# A minibinder against a cytoplasmic protein from Gammaproteobacteria

The binder covers a largely hydrophobic surface on its target, a cytoplasmic protein from Gammaproteobacteria. One face of a target helix and the neighboring loop and strand form the center, with charged residues along the rim and at the C-terminus. The binder meets this surface with its first two helices and the loop between them.

Target sequence: MSNITESAGLTDIAKYLKRMHGYSDAEALVEAKEVLAGFQDMSSHGIIKGWYFDAEGHLELLPNERIK

Starting binder sequence: SLEQLTHLSMLNEFDNMWDFLKRKSKGSLYALSIFAIFAVSVVADVMRPKTKAAGISDKDFEEVKERISNAKEVDEVEKIFKNFIKIMKDIALN

Backbone model:
Amino acid sequence: MSNITESAGLTDIAKYLKRMHGYSDAEALVEAKEVLAGFQDMSSHGIIKGWYFDAEGHLELLPNERIK
Amino acid sequence: SLEQLTHLSMLNEFDNMWDFLKRKSKGSLYALSIFAIFAVSVVADVMRPKTKAAGISDKDFEEVKERISNAKEVDEVEKIFKNFIKIMKDIALN
């Protein structure tokens, strides 16, 4: 866990998307903004409390305690 | 029972969150797939005793996530996800 009080930023999400897809920098940034907006919406609805990259570089969502 | 209500509430919230994200995200495949896979993982953790009693294995959940991961368009992810939610609701009610 990279930081339990801080979620991954836009740049980190874009880098992840470039690894997973053949996106250019511009394409990855556009898609990362959509992904980040989705995480923010999930957080504001009490679904998740954060998002981070695990030790293998996978993007992980932290469930809100109220879900479990 | 309280357990039944808790499971149904979670499943309904995920179902509603899918509809919200699809509407707002303009159908971004990757954004919706990430949510769907997350929801399947949480359901697997929360409902494990009940799904195990119903004969559903951890491998069955992994197969659902794999199908979502391999989907090529939003409508395909939605079909897999909504069917998954429907099945889980049926299990929660029993």

All structures and outcomes here are computed predictions, plausible but untested by experiment. Each design is made from, and compared with, the template, meaning the best design so far.

## The face of the second helix

Q: What does F38Y do, midway along the binder's second helix?

A: It is computed to be strongly unfavorable. Binder Phe38 nestles against the target's Met42, Ile47, Ile48, Leu61 and Pro63. Tyrosine keeps all but Met42 and forms a hydrogen bond to the backbone of Ile47. That bond probably fails to repay the cost of placing a hydroxyl in such nonpolar surroundings.

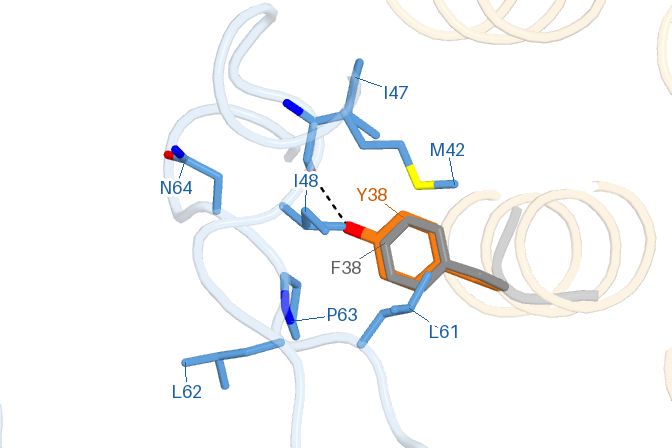
F38Y beside target Met42, Ile47, Ile48, Leu61 and Pro63, with the old side chain gray, the new one orange and target residues blue. Each close-up shows one of several predicted models, with close polar atoms joined by dashes; the discussion ignores those that don't recur across predictions.

Q: How do F14Y in the first helix and Y30Q, A31S and V46T in the second fare together?

A: They come out far behind in the prediction. In the template, binder Phe14 rests on target Ile47 and Ile67, Ala31 on target Val35, and Val46 on target Lys68, while Tyr30 only grazes the surface. The new design has no reliable placement. Added polarity at nonpolar contacts may be responsible, but no single change can be blamed.

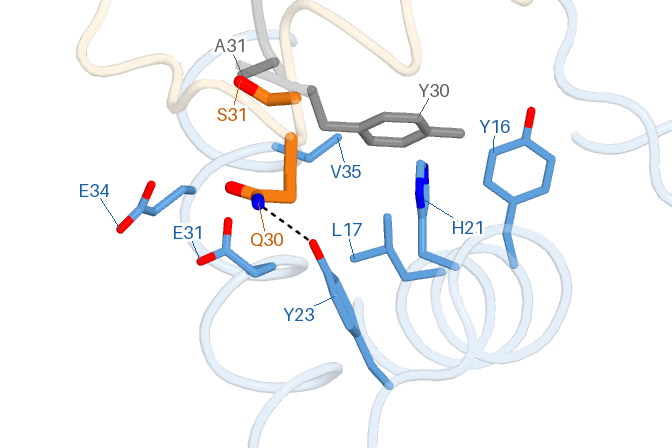
Y30Q and A31S near target His21, Tyr23, Glu31 and Val35.

Q: What about Y30T alone, near the start of the second helix?

A: The calculation favors it, and it becomes the template. Tyrosine merely brushes target His21, Glu31 and Val35, whereas threonine sits against Val35 and hydrogen-bonds to target Tyr23. The short, branched side chain seems to fit better than the ring.

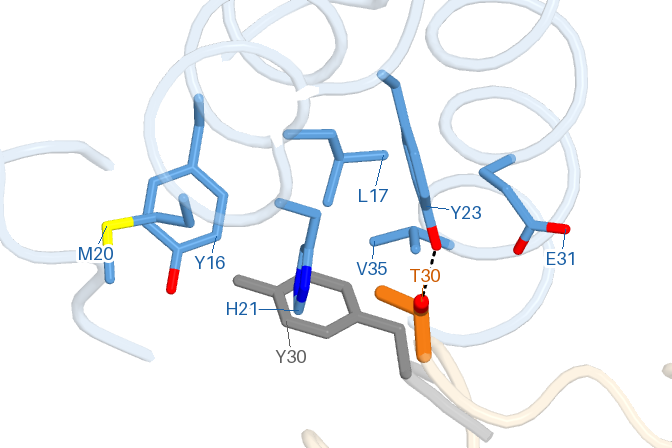
Y30T among target His21, Tyr23, Glu31 and Val35.

## The rim along the first helix

Q: What follows from F20R, late in the first helix?

A: The prediction is about level, so the template stays. Like phenylalanine, arginine lies against target Asp41 and His45, and it adds a salt bridge to Asp41. Contacts shift elsewhere, including loss of the bond from binder Thr30 to target Tyr23, which may offset the gain.

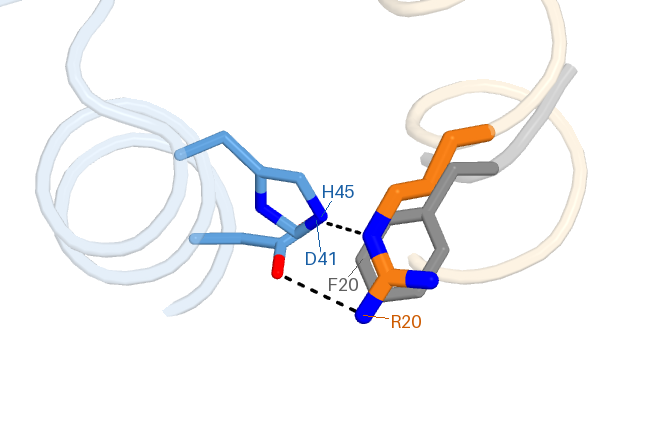
F20R beside target Asp41 and His45.

Q: And T6R, early in the same helix?

A: This change is predicted to be helpful and is carried forward. Threonine hardly reaches target Lys68, but arginine lies against it, and binder Glu13 gains contact with target Ile67. Since arginine and lysine are both positive, the benefit plausibly comes from reach and packing along their hydrocarbon stems.

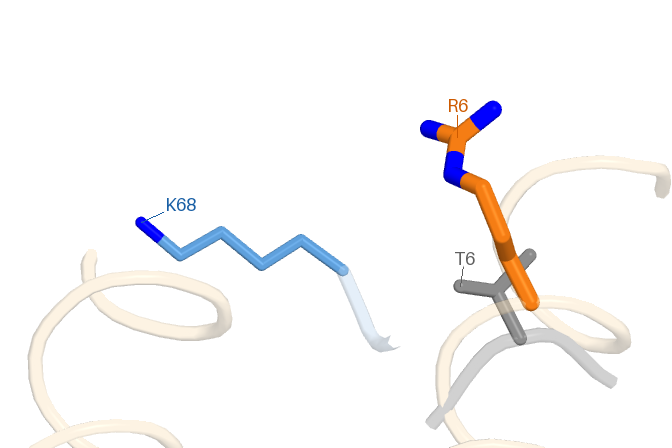
T6R beside target Lys68.

Q: Back at binder position 20, what does F20L do?

A: It is predicted to be harmless, with no advantage, and the template keeps phenylalanine. Leucine retains the contact with target His45 and gives up Asp41. An aromatic ring appears unnecessary here.

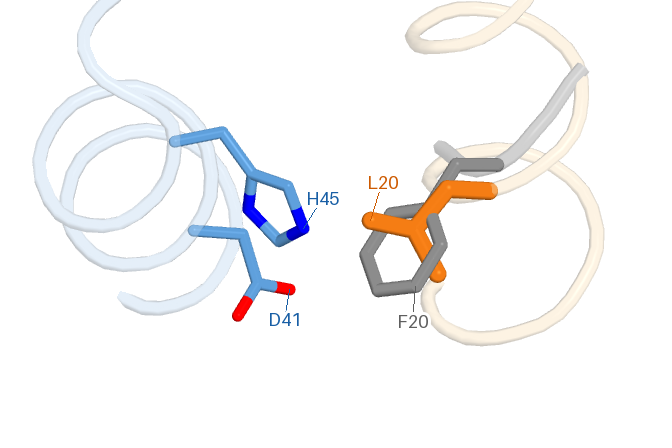
F20L beside target Asp41 and His45.

## The center of the interface

Q: How does F38R fare in the second helix?

A: It is strongly disfavored by the calculation. In this template, binder Phe38 presses on target Ile48, Leu61 and Pro63; with arginine, no dependable complex emerges. The likely cost is stripping water from a charge among nonpolar residues.

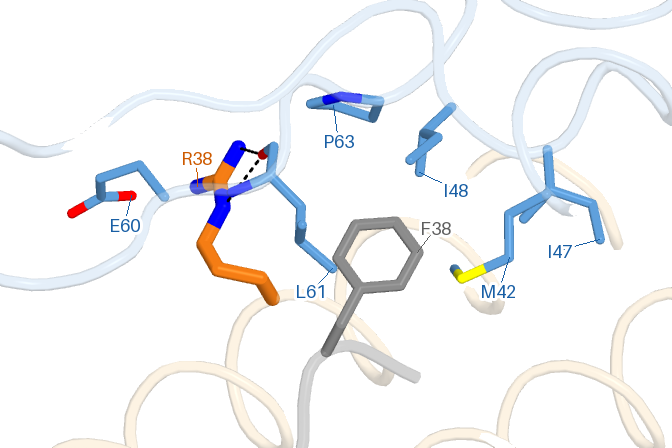
F38R near target Ile48, Leu61 and Pro63.

Q: One helical turn earlier, what is the effect of F35Y?

A: It is predicted to be very harmful. Binder Phe35 lies on target Met42, a common pairing of ring and sulfur-bearing side chain. With tyrosine the binder's position becomes uncertain, perhaps because the hydroxyl finds neither room nor a partner.

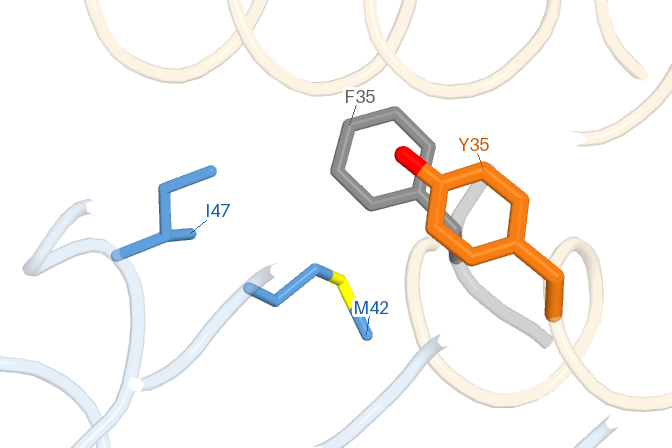
F35Y near target Met42 and Ile47.

## Around the target's C-terminus

Q: What happens with E13Y, in the middle of the first helix?

A: The design falls far behind in the prediction. Binder Glu13 makes a salt bridge with target Arg66 and touches Ile67. The tyrosine design cannot be placed with confidence, so contacts leave the cause open, though the bulky ring may be hard to accommodate.

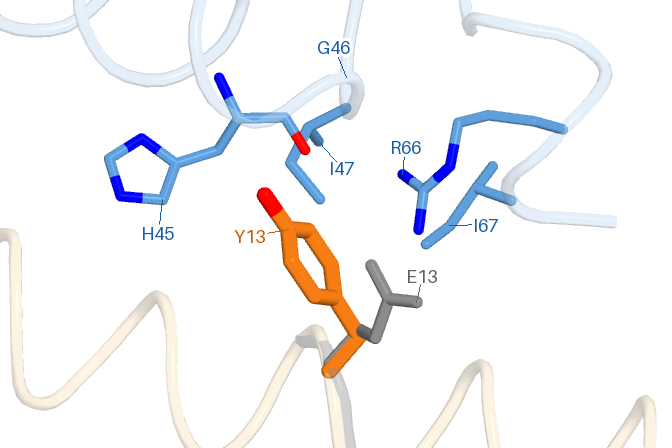
E13Y, laid onto the earlier design's pose, near target His45, Ile47, Arg66 and Ile67.

Q: What does M10G do, one turn away?

A: It is computed to be unfavorable. Binder Met10 covers target Ile67, while glycine makes no lasting contact. Binder Glu13 also loses Ile67, although binder Phe38 and Val42 now reach it. Both the missing side chain and glycine's tendency to loosen helices could contribute.

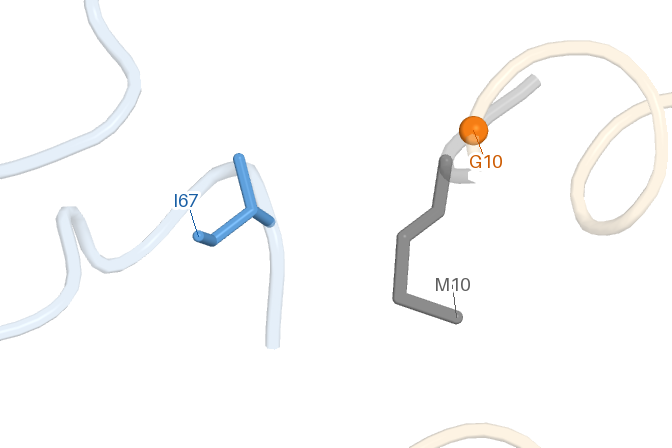
M10G beside target Ile67.

Q: How about V46E, toward the end of the second helix?

A: The calculation shows no real preference, and valine stays. Both side chains lean on target Lys68, and glutamate adds a salt bridge. Competition from water may leave such an edge pairing with little net value.

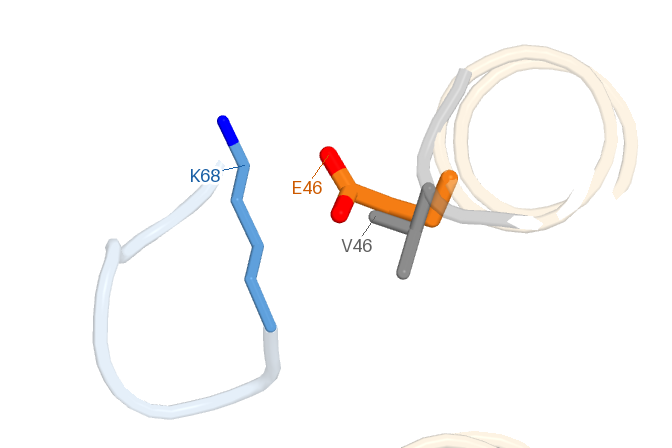
V46E beside target Lys68.

## Across both helices and their connecting loop

Q: What comes of combining L21Y in the first helix with I34L, F35H and F38Y in the second?

A: The combination is computed to be highly unfavorable. In the template, binder Leu21 meets target Gly38, Ile34 meets target Phe39 and Leu59, and Phe35 and Phe38 cover the hydrophobic center. The new design finds no trustworthy arrangement. F38Y is very costly alone in an earlier template and might suffice here, so the other changes cannot be judged individually.

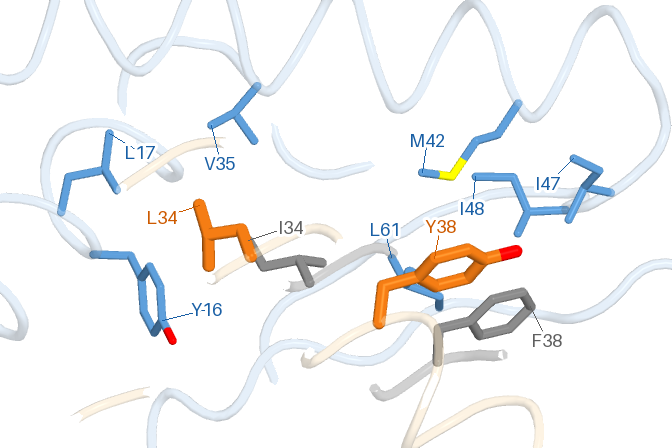
F38Y and I34L near target Val35, Met42, Ile47, Ile48 and Leu61.

Q: What comes of combining F20L, S28N, T30I and A31L, in and around the connecting loop?

A: This design comes out ahead in the prediction and becomes the template. Binder Asn28 keeps serine's hydrogen bond to target Glu31 and adds one to Glu34. Ile30 settles against target Leu17, His21, Tyr23 and Glu31, which threonine only skims in the preceding template. Leu31 trades alanine's contact with target Val35 for Gly38 and Phe39, while Leu20 again keeps target His45 and loses Asp41.

As F20L is neutral alone, fuller packing and the added hydrogen bond probably explain the gain, but their shares cannot be separated.

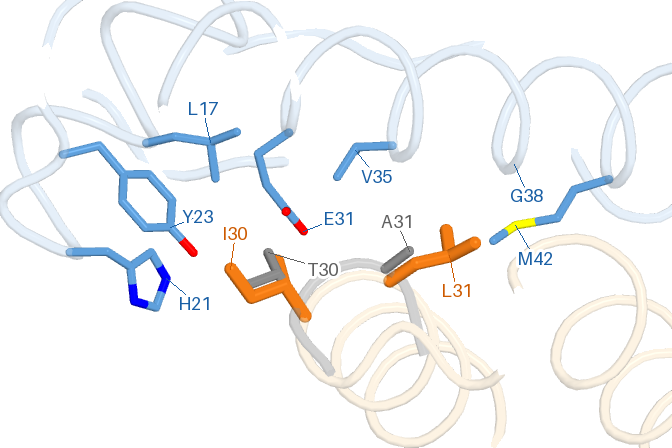
T30I and A31L near target Leu17, His21, Tyr23, Glu31, Val35 and Gly38.

Q: Returning to the first helix, what does E13S do?

A: It is computed to be about neutral, and glutamate remains. Serine loses the salt bridge to target Arg66 and only brushes Ile47. The bridge therefore seems dispensable, which suggests that tyrosine's trouble here lies in its bulk.

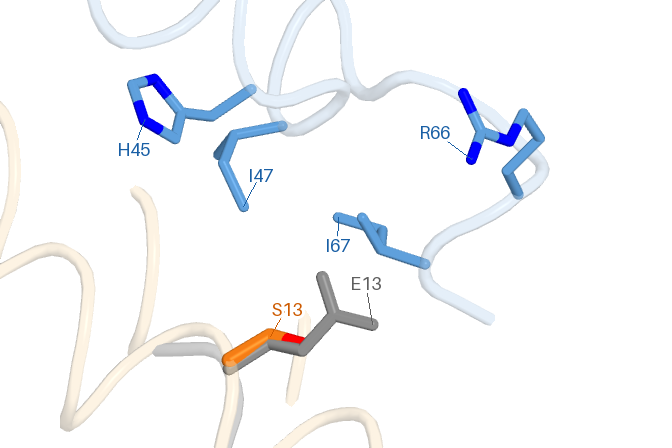
E13S near target Ile47, Arg66 and Ile67.

Q: What of N28S in the loop, together with V46A and P49D in the second helix and N83D in the fourth?

A: They come out level in the prediction and are not adopted. Binder Ser28 still bonds to target Glu31 but loses Glu34, and Ala46, like valine, touches target Lys68. Binder positions 49 and 83 have no persistent target contact before or after. The Glu34 bond looks optional, although compensation among the changes is possible.

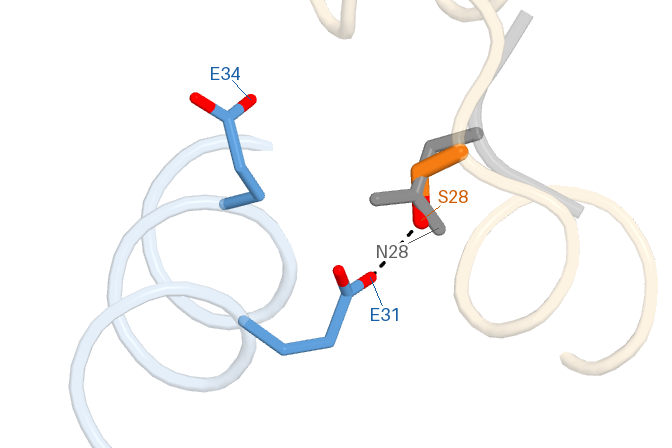
N28S beside target Glu31 and Glu34.

## Against the target's strand

Q: How does F38W fare, in the middle of the second helix?

A: It is predicted to be harmless but no better, so phenylalanine stays. Tryptophan preserves the contacts with target Ile47, Ile48, Leu61 and Pro63 and hydrogen-bonds to the Leu61 backbone. Binder Phe14, Ile30 and Ile34 each lose some packing, possibly cancelling any benefit. Since a larger ring fits, the results for tyrosine and arginine more likely reflect where they put their polar groups.

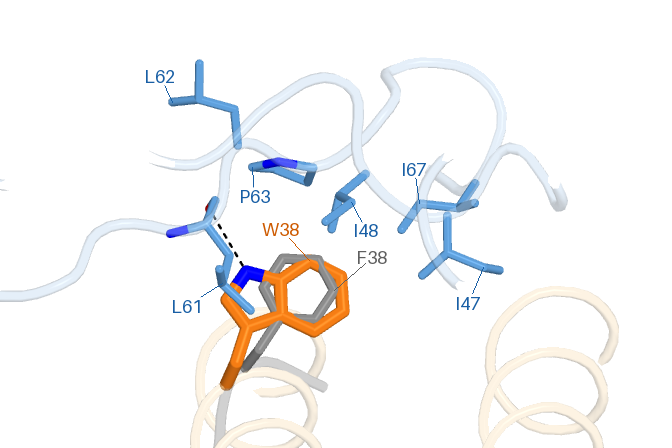
F38W among target Ile47, Ile48, Leu61 and Pro63.

Q: And I34F, a turn earlier?

A: The calculation rates it about even, leaving the template unchanged. Phenylalanine keeps isoleucine's contacts with target Phe39 and Leu59 but loses Leu61, and other contacts come and go. The extra bulk seems to rearrange the packing without improving it.

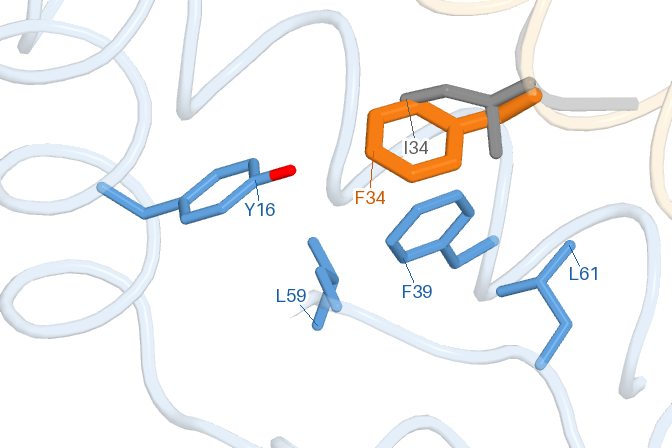
I34F near target Phe39, Leu59 and Leu61.

## The whole interface

The best design overall carries T6R, F20L, S28N, Y30I and A31L relative to the start. It comes out far ahead of the starting binder in the prediction, with a confidently modelled interface.

Final binder sequence: SLEQLRHLSMLNEFDNMWDLLKRKSKGNLILLSIFAIFAVSVVADVMRPKTKAAGISDKDFEEVKERISNAKEVDEVEKIFKNFIKIMKDIALN

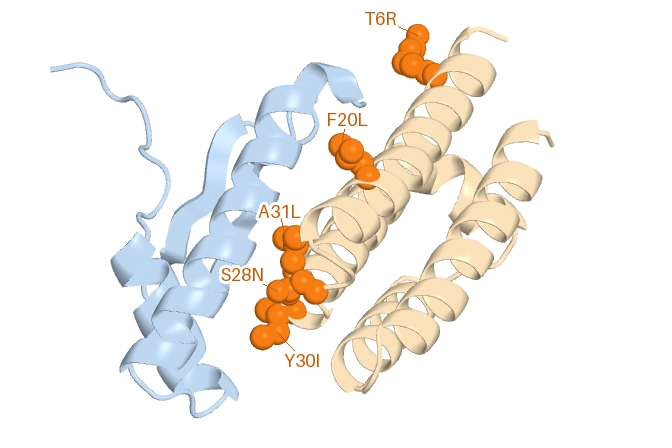
The final complex, with the target pale blue, the binder pale orange and side chains that differ from the start as orange spheres.

The predictions favor a nonpolar center: binder Phe35 on target Met42, phenylalanine or tryptophan at binder position 38 against target Ile47, Ile48, Leu61 and Pro63, and isoleucine or phenylalanine at binder position 34. From the first helix, Met10 and Phe14 cover target Ile67, while Met17 and Leu21 cover target Met42, though of these only Met10 is tested alone.

Around this center, they favor binder Ile30 and Leu31 together with a hydrogen-bond donor at position 28, and the long Arg6 alongside target Lys68. Binder positions 20 and 46 tolerate varied side chains, position 13 accepts glutamate or serine, and salt bridges at these three sites bring little predicted advantage. The choices to avoid are tyrosine at binder positions 13, 35 or 38, arginine at 38 and glycine at 10.